# Side-chain replacements in a minibinder against a chorismate–pyruvate lyase family protein

The surface covered by the binder combined helices, strands and loops, with leucines, prolines and a tryptophan lying among polar side chains. It belonged to the target, a chorismate–pyruvate lyase family protein from Pseudomonadota.

Target sequence: MRTFPRPVHPPLLAWLRAEGSLTARLRAHGRVEVVVLQQGTQSLWPRERADLNTRSGHVREVMLLLNGLPAVWARSATPHRARQGPWKALANLGNRPLAELLFQRRHIQRDQLQPHRLTRRGQITGRIRQSWNKLHGATPASPLPRWARSSVFWRQGQPLRVLEALAPWTTQLPLR

Starting minibinder, 64 residues: QYSKKEEKLARQLYQKLMALAEQGKKLSKKEFKYFKKAMKKFRKKHPDMAKVLKPIMQYAVKNQ

Modelled complex:
Amino acid sequence: MRTFPRPVHPPLLAWLRAEGSLTARLRAHGRVEVVVLQQGTQSLWPRERADLNTRSGHVREVMLLLNGLPAVWARSATPHRARQGPWKALANLGNRPLAELLFQRRHIQRDQLQPHRLTRRGQITGRIRQSWNKLHGATPASPLPRWARSSVFWRQGQPLRVLEALAPWTTQLPLR
Amino acid sequence: QYSKKEEKLARQLYQKLMALAEQGKKLSKKEFKYFKKAMKKFRKKHPDMAKVLKPIMQYAVKNQ
């Protein structure tokens, strides 16, 4: 593993590197529900600004529930001009999975997946903590994701960045 | 599919297991037997839910 620190174990590595839709891969194990946590214009994170070459954009944060259990926290971000053009379908997605826009349409290209180790005090962990431990009445000791993956999707030259943080238990599921 | 009652029970088991894992506490022999019995009941009635709950229990045990 070139970009991952030790000790990234094989099931975790497989999930971090799995091509295609995490939503589809979770559906192999049960019913997946999308809960929209937040959506709208935000000042973007430093890594998002670098990847999207803009300071603000449209952000959508969701929780993917597998059989009602929190499996993946996800955040998408796109520049305003992309949201007004090639990615305007995001505005009306509602509770549908983002994967419907990404993997069922032609002429969308995906950059290489990038792994992120989530530190206890990091910005990503802080944002997740605010939403994760309050979801579904979870009290207070639920473990936070320690790993995420990100990639940029391109449609008509406009980017959409997706970051997916995996609940610690999801990497124990068989990858199919 | 699951009833709302069954989904609530699964969420309660999940929350208990994750709380124990986060606190770093080992499962007592009694707690381990309790969770194993609950999983067996789910497996008989709802094998797809049990398949999801099994890795959750395995994670909680390994994180001890």

None of these binders was made or assayed; all structures and binding effects were computed.

In the starting model, binder helix 1 laid Tyr14 against target Leu69, Pro70 and Trp169, while its Met18 and Glu22 reached the target loop around Pro143. Binder helix 3 brought Val52, Ile56 and Tyr59 against the same tryptophan. Each round made replacements in the reference, the best binder up to that point.

## Round 1: Tyr59Trp

Binder Tyr59, in helix 3, rested on target Pro168 and Trp169. Swapping in Tyr59Trp was predicted to strengthen binding, and the replacement was kept. The tryptophan retained those partners and added target Pro143 and Gln172, probably because its larger ring spanned more surface. Binder Tyr14 also gained a hydrogen bond to target His136, and binder Met18 reached target Trp169.

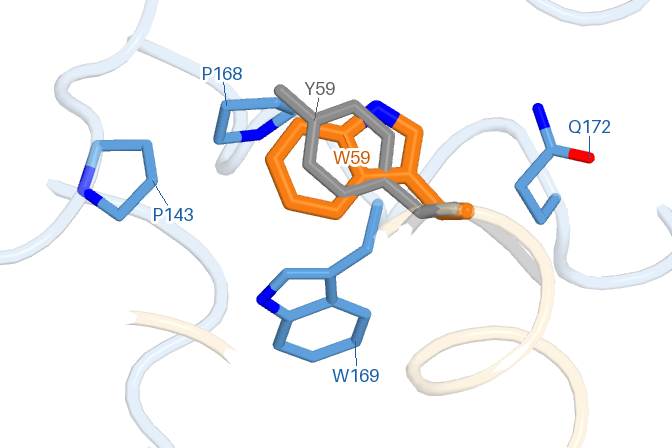
Tyr59Trp, with the old side chain gray, the new one orange, and target Pro143, Pro168, Trp169 and Gln172 blue. Throughout, dashed lines are the polar contacts of just the one model drawn; only those that persist from model to model count as bonds in the text.

## Round 2: Met18Phe/Ala21His/Pro55Ala

Binder Met18 lay against target Ser142, Pro143 and Trp169, Ala21 grazed target Pro143, and Pro55 met target Gln172 and Leu173. The Met18Phe/Ala21His/Pro55Ala variant, modelled in complex, was seemingly a much weaker binder. Ala55 kept the proline's partners, but Phe18 lost target Ser142 and His21 made no lasting contact. Binder Tyr14 lost its bond to target His136 and Glu22 left target Pro143, suggesting that added bulk had disturbed helix 1.

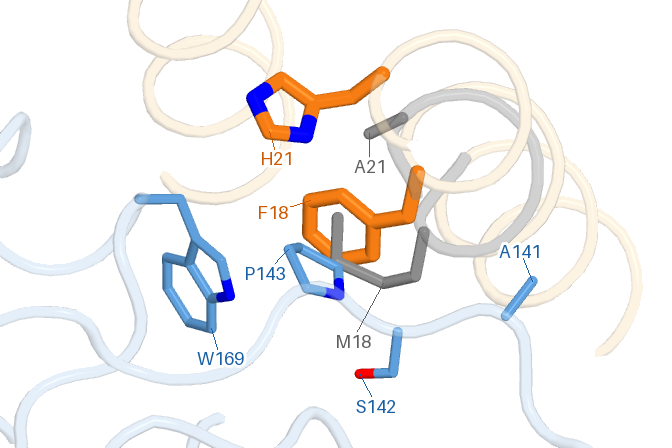
Met18Phe and Ala21His with target Ala141, Ser142, Pro143 and Trp169.

## Round 3: Tyr14Asn/Ala19Leu/Gln23Asn

Binder Tyr14 covered target Leu69 and Pro70 and hydrogen-bonded to target His136 and Trp169. Further along helix 1, Ala19 touched target Pro140 and Gln23 brushed it. The binder with Tyr14Asn/Ala19Leu/Gln23Asn was a far weaker predicted hit than the reference. It could not be placed reliably, plausibly for want of the aromatic ring, though that change was not isolated.

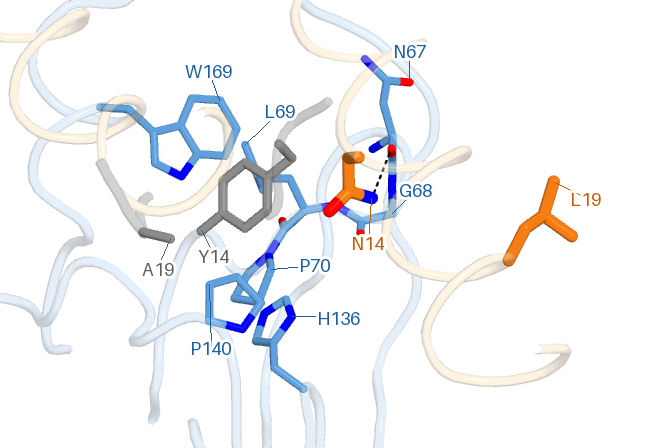
Tyr14Asn and Ala19Leu with target Leu69, Pro70, His136, Pro140 and Trp169.

## Round 4: Asp48Asn

Binder Asp48, in helix 3, only skimmed target His29 and Asn67. Introducing Asp48Asn was predicted to leave the binder much weaker. No trustworthy bound arrangement emerged. The amide removed a negative charge while keeping the shape, and the old contacts did not explain so large an effect.

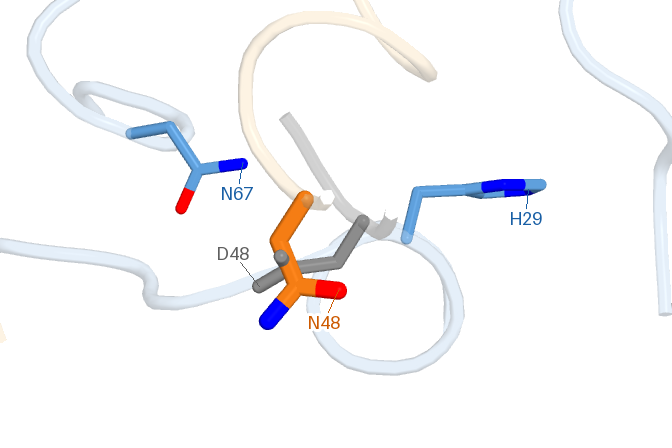
Asp48Asn with target His29 and Asn67.

## Round 5: Met18Phe/Glu22Ala/Val52Thr

Binder Met18 contacted target Ser142, Pro143 and Trp169, Glu22 shared that proline, and Val52 sat against target Leu66 and Trp169. Modelled with the target, Met18Phe/Glu22Ala/Val52Thr appeared to bind far more weakly. Its placement was uncertain. Threonine's hydroxyl may have suited the nonpolar site poorly, but either helix 1 replacement could have contributed.

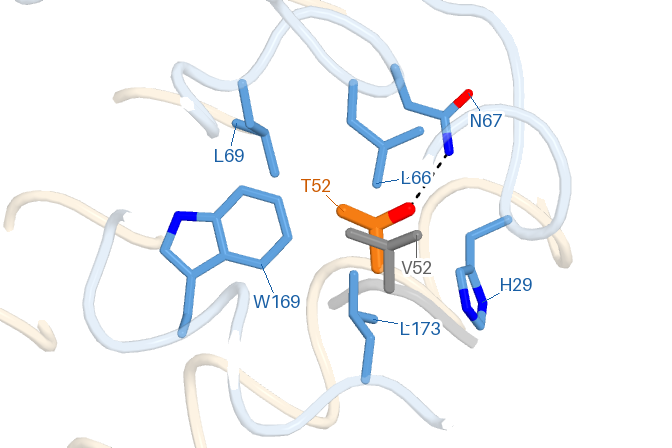
Val52Thr with target Leu66, Leu69, Trp169 and Leu173.

## Round 6: Arg11Lys/Lys51Arg/Pro55Ala

Binder Arg11, in helix 1, hydrogen-bonded to the backbone of target Gly68. In helix 3, Lys51 grazed target Leu173, and Pro55 rested on target Gln172 and Leu173. The binder carrying Arg11Lys/Lys51Arg/Pro55Ala was a stronger predicted hit and became the reference.

Lys11 scarcely reached target Gly68, Arg51 had no stable partner, and Ala55 preserved the proline's contacts. Binder Asp48 now settled against target His29. Removing a proline may have regularized helix 3, although the same replacement had not rescued round 2 and could not be credited alone.

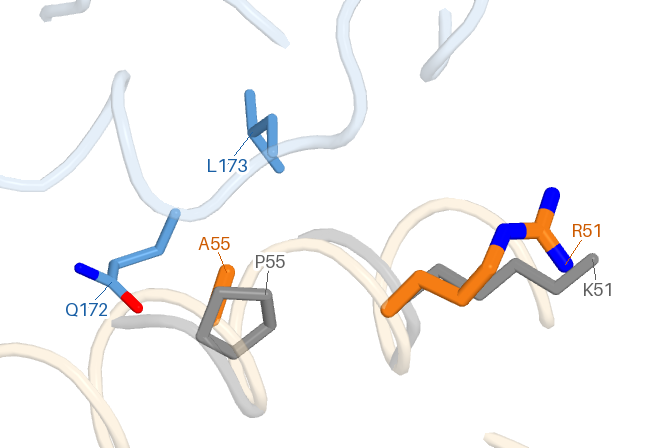
Pro55Ala and Lys51Arg with target Gln172 and Leu173.

## Round 7: Tyr14Phe

In this reference, binder Tyr14 nestled among target Leu69, Pro70, His136 and Trp169. Swapping in Tyr14Phe left computed binding much weaker. Phenylalanine kept all those neighbours, which pointed to the missing hydroxyl. Its hydrogen bonds in the previous reference offered a possible reason, although they were not evident in this one.

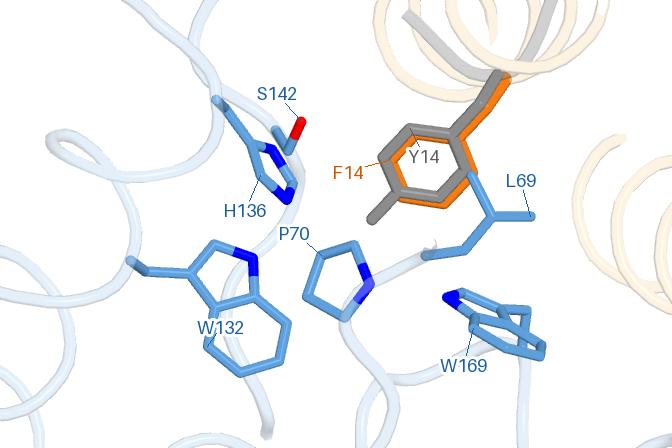
Tyr14Phe with target Leu69, Pro70, His136 and Trp169.

## Round 8: Tyr2Phe/Ala21Ser/Val52Ile

Tyr2, in the binder's opening loop, hydrogen-bonded to target Asn67; Ala21 brushed target Pro143, and Val52 met target Leu66 and Trp169. The modelled Tyr2Phe/Ala21Ser/Val52Ile variant seemed a weaker binder. Phe2 touched target Asn67 without the bond, Ile52 added contact with that asparagine, and Ser21 held no partner. Binder Asp48 lost contact with target Gly30. The missing bond or crowding by isoleucine might have been responsible.

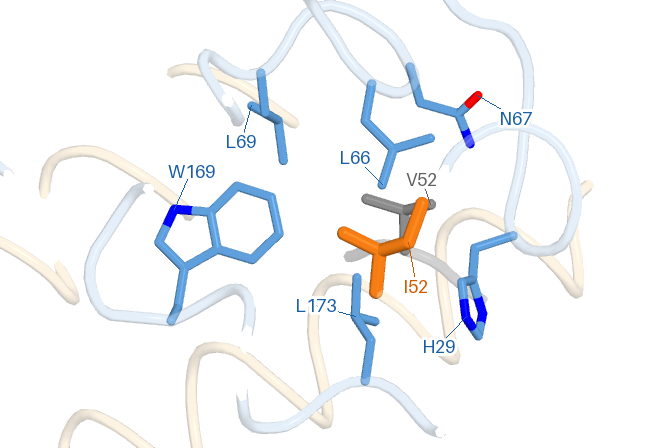
Val52Ile with target Leu66, Asn67 and Trp169.

## Round 9: Lys11Arg/Met18Leu/Glu22Asp

Binder Lys11 skimmed target Gly68, Met18 touched target Ser142, Pro143 and Trp169, and Glu22 ran along target Ala141 to Pro143. With Lys11Arg/Met18Leu/Glu22Asp, the binder was a much weaker predicted hit than the reference. Arg11 restored the backbone hydrogen bond, but Leu18 missed target Trp169 and Asp22 retained only target Ala141. Both shorter side chains probably lacked reach.

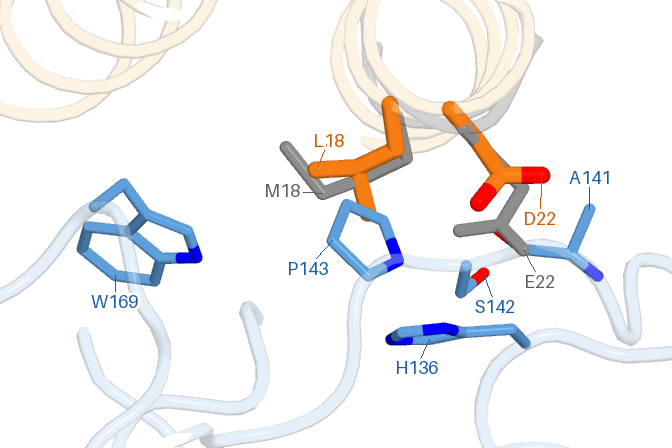
Met18Leu and Glu22Asp with target Ala141, Ser142, Pro143 and Trp169.

## Round 10: Met18Trp/Val52Asn/Trp59Gln

Binder Met18, Val52 and Trp59 surrounded target Trp169, with further contacts including target Leu66, Pro143 and Pro168. Substituting Met18Trp/Val52Asn/Trp59Gln was expected to weaken binding greatly. The model gave no dependable complex. Polar amides in helix 3 likely eroded the hydrophobic patch, and the bulky Trp18 may have fitted poorly.

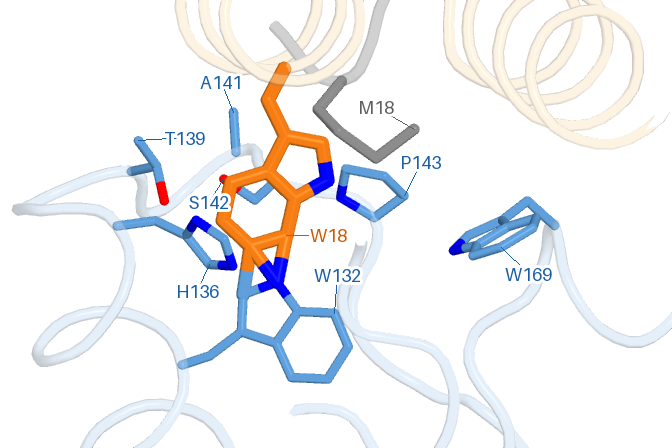
Met18Trp with target His136, Ser142, Pro143 and Trp169.

## Round 11: Asp48Thr/Ile56Thr/Lys62Arg

Along binder helix 3, Asp48 lay on target His29 and Gly30, Ile56 met target Trp169, and Lys62 grazed target Gln172. The Asp48Thr/Ile56Thr/Lys62Arg variant looked far weaker when modelled with the target. Its position was unresolved. Threonine favors helices only weakly and would have added polarity beside the target tryptophan, either of which could have mattered.

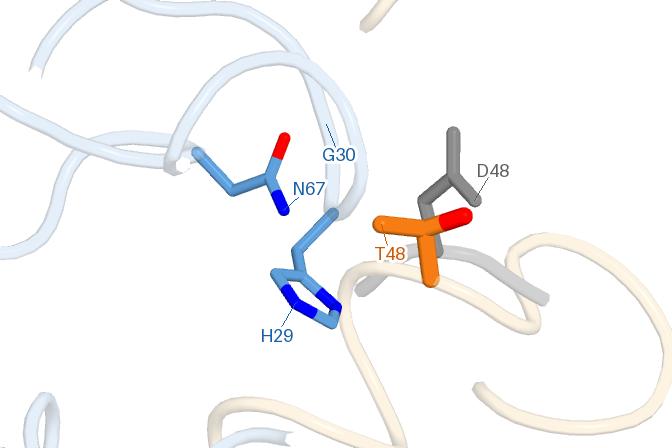
Asp48Thr with target His29, Gly30 and Asn67.

## Round 12: Lys5Ala/Asp48Asn/Ile56Val

Binder Lys5, in helix 1, had no regular target partner; Asp48 touched target His29 and Gly30, and Ile56 touched target Trp169. The binder with Lys5Ala/Asp48Asn/Ile56Val was a stronger predicted hit, and all three replacements were carried forward.

Each position kept its contact pattern. Elsewhere, binder Arg51 gained target His29, while Met18 lost target Ser142 and Trp59 lost target Gln172. These shifts did not clearly explain the gain. Asp48Asn had fared badly alone in round 4, so its effect apparently depended on the surrounding sequence or was outweighed here.

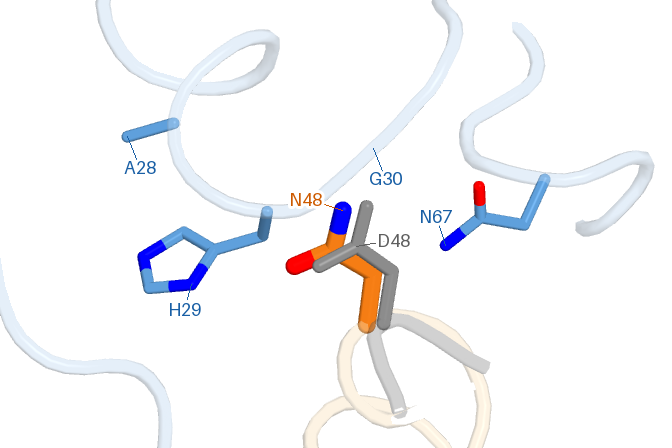
Asp48Asn with target Ala28, His29, Gly30 and Asn67.

## Round 13: Gln15Ala

Binder Gln15, in helix 1, made only glancing contact with target His136 and Gly137. Swapping in Gln15Ala was predicted to leave a far weaker binder. Ala15 touched target Pro140, while neighbouring binder Tyr14 lost both its packing and its hydrogen bond with target His136. Glutamine may therefore have helped to keep that pair aligned.

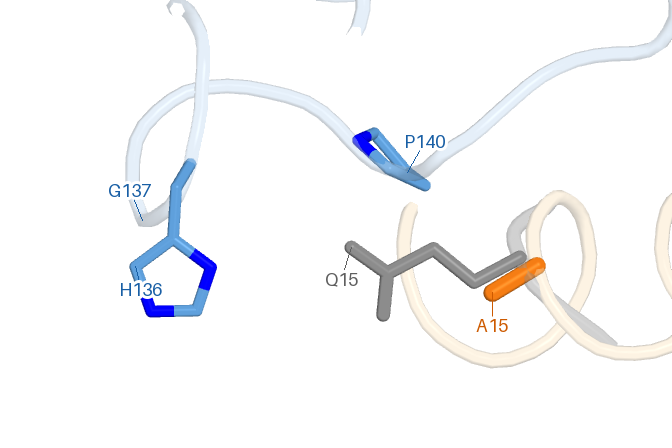
Gln15Ala with target His136, Gly137 and Pro140.

## Round 14: Gln15Ala/Met49Val/Ala60Val

Binder Gln15 bordered target His136 and Gly137; in helix 3, Met49 leaned on target Asn67 and Ala60 had no consistent contact. Modelled in complex, Gln15Ala/Met49Val/Ala60Val seemingly bound much more weakly. Val49 hardly reached the asparagine, Ala15 and Val60 lacked stable partners, and Glu22 left target Pro143. Binder Tyr14 again parted from target His136, consistent with a supporting role for Gln15.

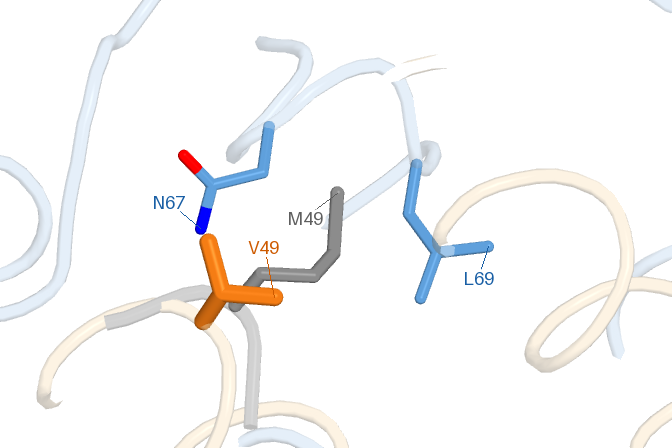
Met49Val with target Asn67 and Leu69.

## Round 15: Met18Phe/Arg43Ser/Lys62Leu

Binder Met18 now sat among target His136, Pro143 and Trp169. Arg43, in helix 2, had no persistent target contact, and Lys62 brushed target Gln172. The binder bearing Met18Phe/Arg43Ser/Lys62Leu was a weaker computed hit than the reference.

Ser43 and Leu62 remained peripheral. Phe18 spread over target Leu69, Ala141 to Pro143 and Trp169, and binder Lys11 and Gln15 gained target Pro140. However, binder Tyr14 lost target Pro70 and His136, hydrogen bond included. The new contacts may have displaced more valuable ones.

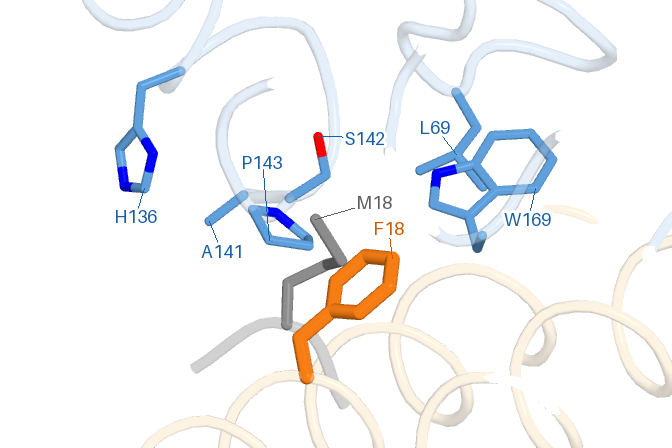
Met18Phe with target Leu69, His136, Pro143 and Trp169.

## Round 16: Met18Trp/Glu22Ile/Val56Trp

Binder Met18 and Val56 both adjoined target Trp169, and Glu22 rested on target Ala141 and Pro143. Introducing Met18Trp/Glu22Ile/Val56Trp sharply lowered predicted binding. No convincing docked structure resulted, perhaps because two large indole rings overfilled the space around the target's own tryptophan.

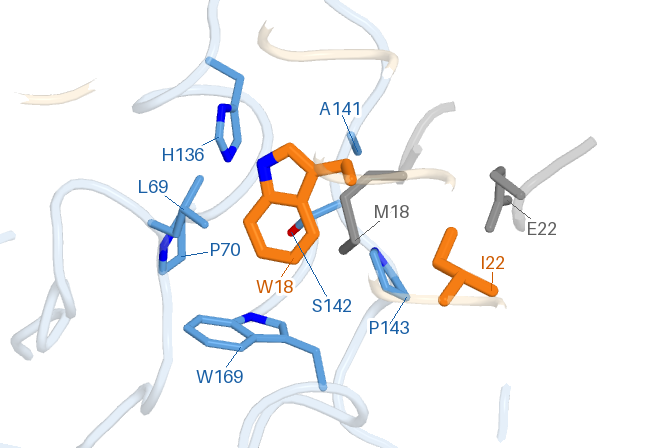
Met18Trp and Glu22Ile with target His136, Ala141, Pro143 and Trp169.

## Round 17: Lys11Glu/Tyr14Ile/Val52Ala

Binder Lys11 grazed target Gly68, Tyr14 hydrogen-bonded to target His136 and Trp169, and Val52 met target Leu66 and Trp169. The modelled Lys11Glu/Tyr14Ile/Val52Ala variant was apparently a far weaker binder. Its binding mode was undetermined. Losing the tyrosine and trimming the valine probably stripped central packing, although the charge reversal could also have contributed.

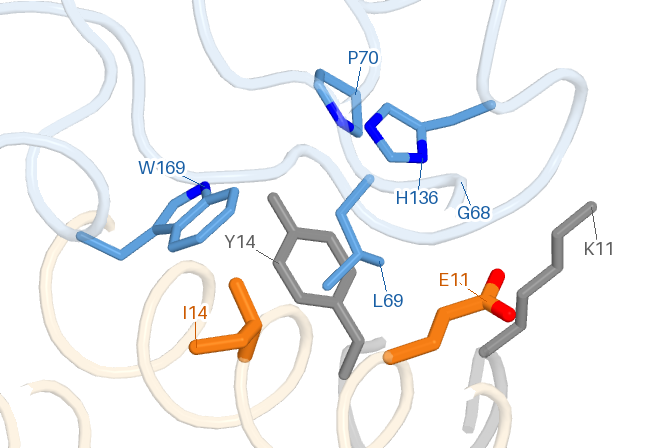
Tyr14Ile and Lys11Glu with target Gly68, Leu69, Pro70, His136 and Trp169.

## Round 18: Tyr14Trp/Arg51Asn/Val56Tyr

Binder Tyr14 occupied the site lined by target Leu69, Pro70, His136 and Trp169; Val56 shared the tryptophan, and Arg51 touched target His29. With Tyr14Trp/Arg51Asn/Val56Tyr, the binder was a much weaker predicted hit than the reference. It could not be positioned with confidence. As in round 16, crowding by larger aromatics was a plausible cause.

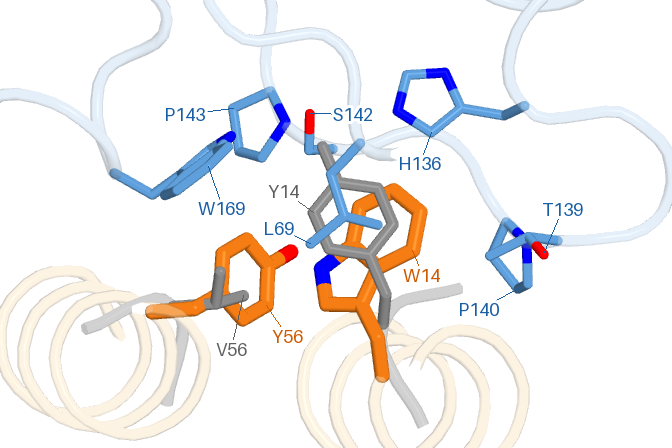
Tyr14Trp and Val56Tyr with target Leu69, His136, Pro143 and Trp169.

## Round 19: Met18Ile/Glu22Asp/Ala55Ser

Binder Met18 touched target His136, Pro143 and Trp169, Glu22 met target Ala141 and Pro143, and Ala55 lay on target Gln172 and Leu173. Swapping in Met18Ile/Glu22Asp/Ala55Ser was predicted to leave binding far weaker. Ser55 kept target Leu173 and hydrogen-bonded to the backbone of target Trp169. However, Ile18 retained only target Pro143, Asp22 had no steady partner, and Tyr14 lost target His136. The helix 1 losses likely outweighed the new bond.

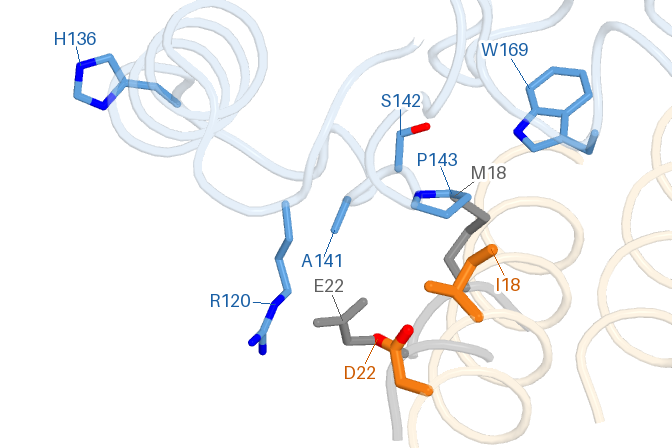
Met18Ile and Glu22Asp with target His136, Ala141, Pro143 and Trp169.

## The resulting design

The best design was the round 12 reference, carrying Lys5Ala/Arg11Lys/Asp48Asn/Lys51Arg/Pro55Ala/Ile56Val/Tyr59Trp. It was predicted to bind far better than the start, and its interface was modelled with confidence.

Final sequence: QYSKAEEKLAKQLYQKLMALAEQGKKLSKKEFKYFKKAMKKFRKKHPNMARVLKAVMQWAVKNQ

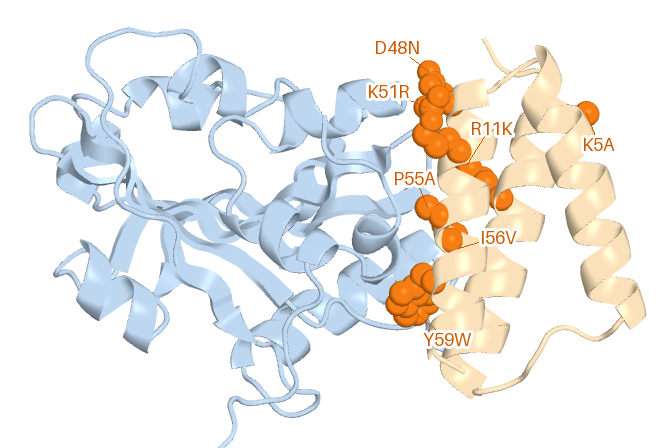
The final complex, with the target pale blue, the binder pale orange, and side chains that differ from the start as orange spheres.

## What the target wanted from a binder

The predictions favored closely fitted, largely nonpolar packing around target Trp169, supplied by binder positions 14, 18, 52, 56 and 59. Single replacements gave the clearest evidence: tryptophan over tyrosine at 59, tyrosine over phenylalanine at 14, and glutamine over alanine at 15, where it seemed to support the contact between binder Tyr14 and target His136.

Combined replacements suggested, less firmly, a flexible methionine at binder position 18, glutamate's reach at 22, compact hydrophobic side chains at 52 and 56, and alanine at 55. At the edge, the favored model set binder Tyr2 and Met49 against target Asn67, and binder Asn48 and Arg51 against target His29, though asparagine at 48 fared well in only one of two backgrounds.

The predictions disfavored variants with aromatic or branched side chains at binder position 18, polar ones at 52 or 56, large rings at 56, or anything else tried in place of Tyr14. Extra contacts elsewhere never made up for separating that tyrosine from target His136.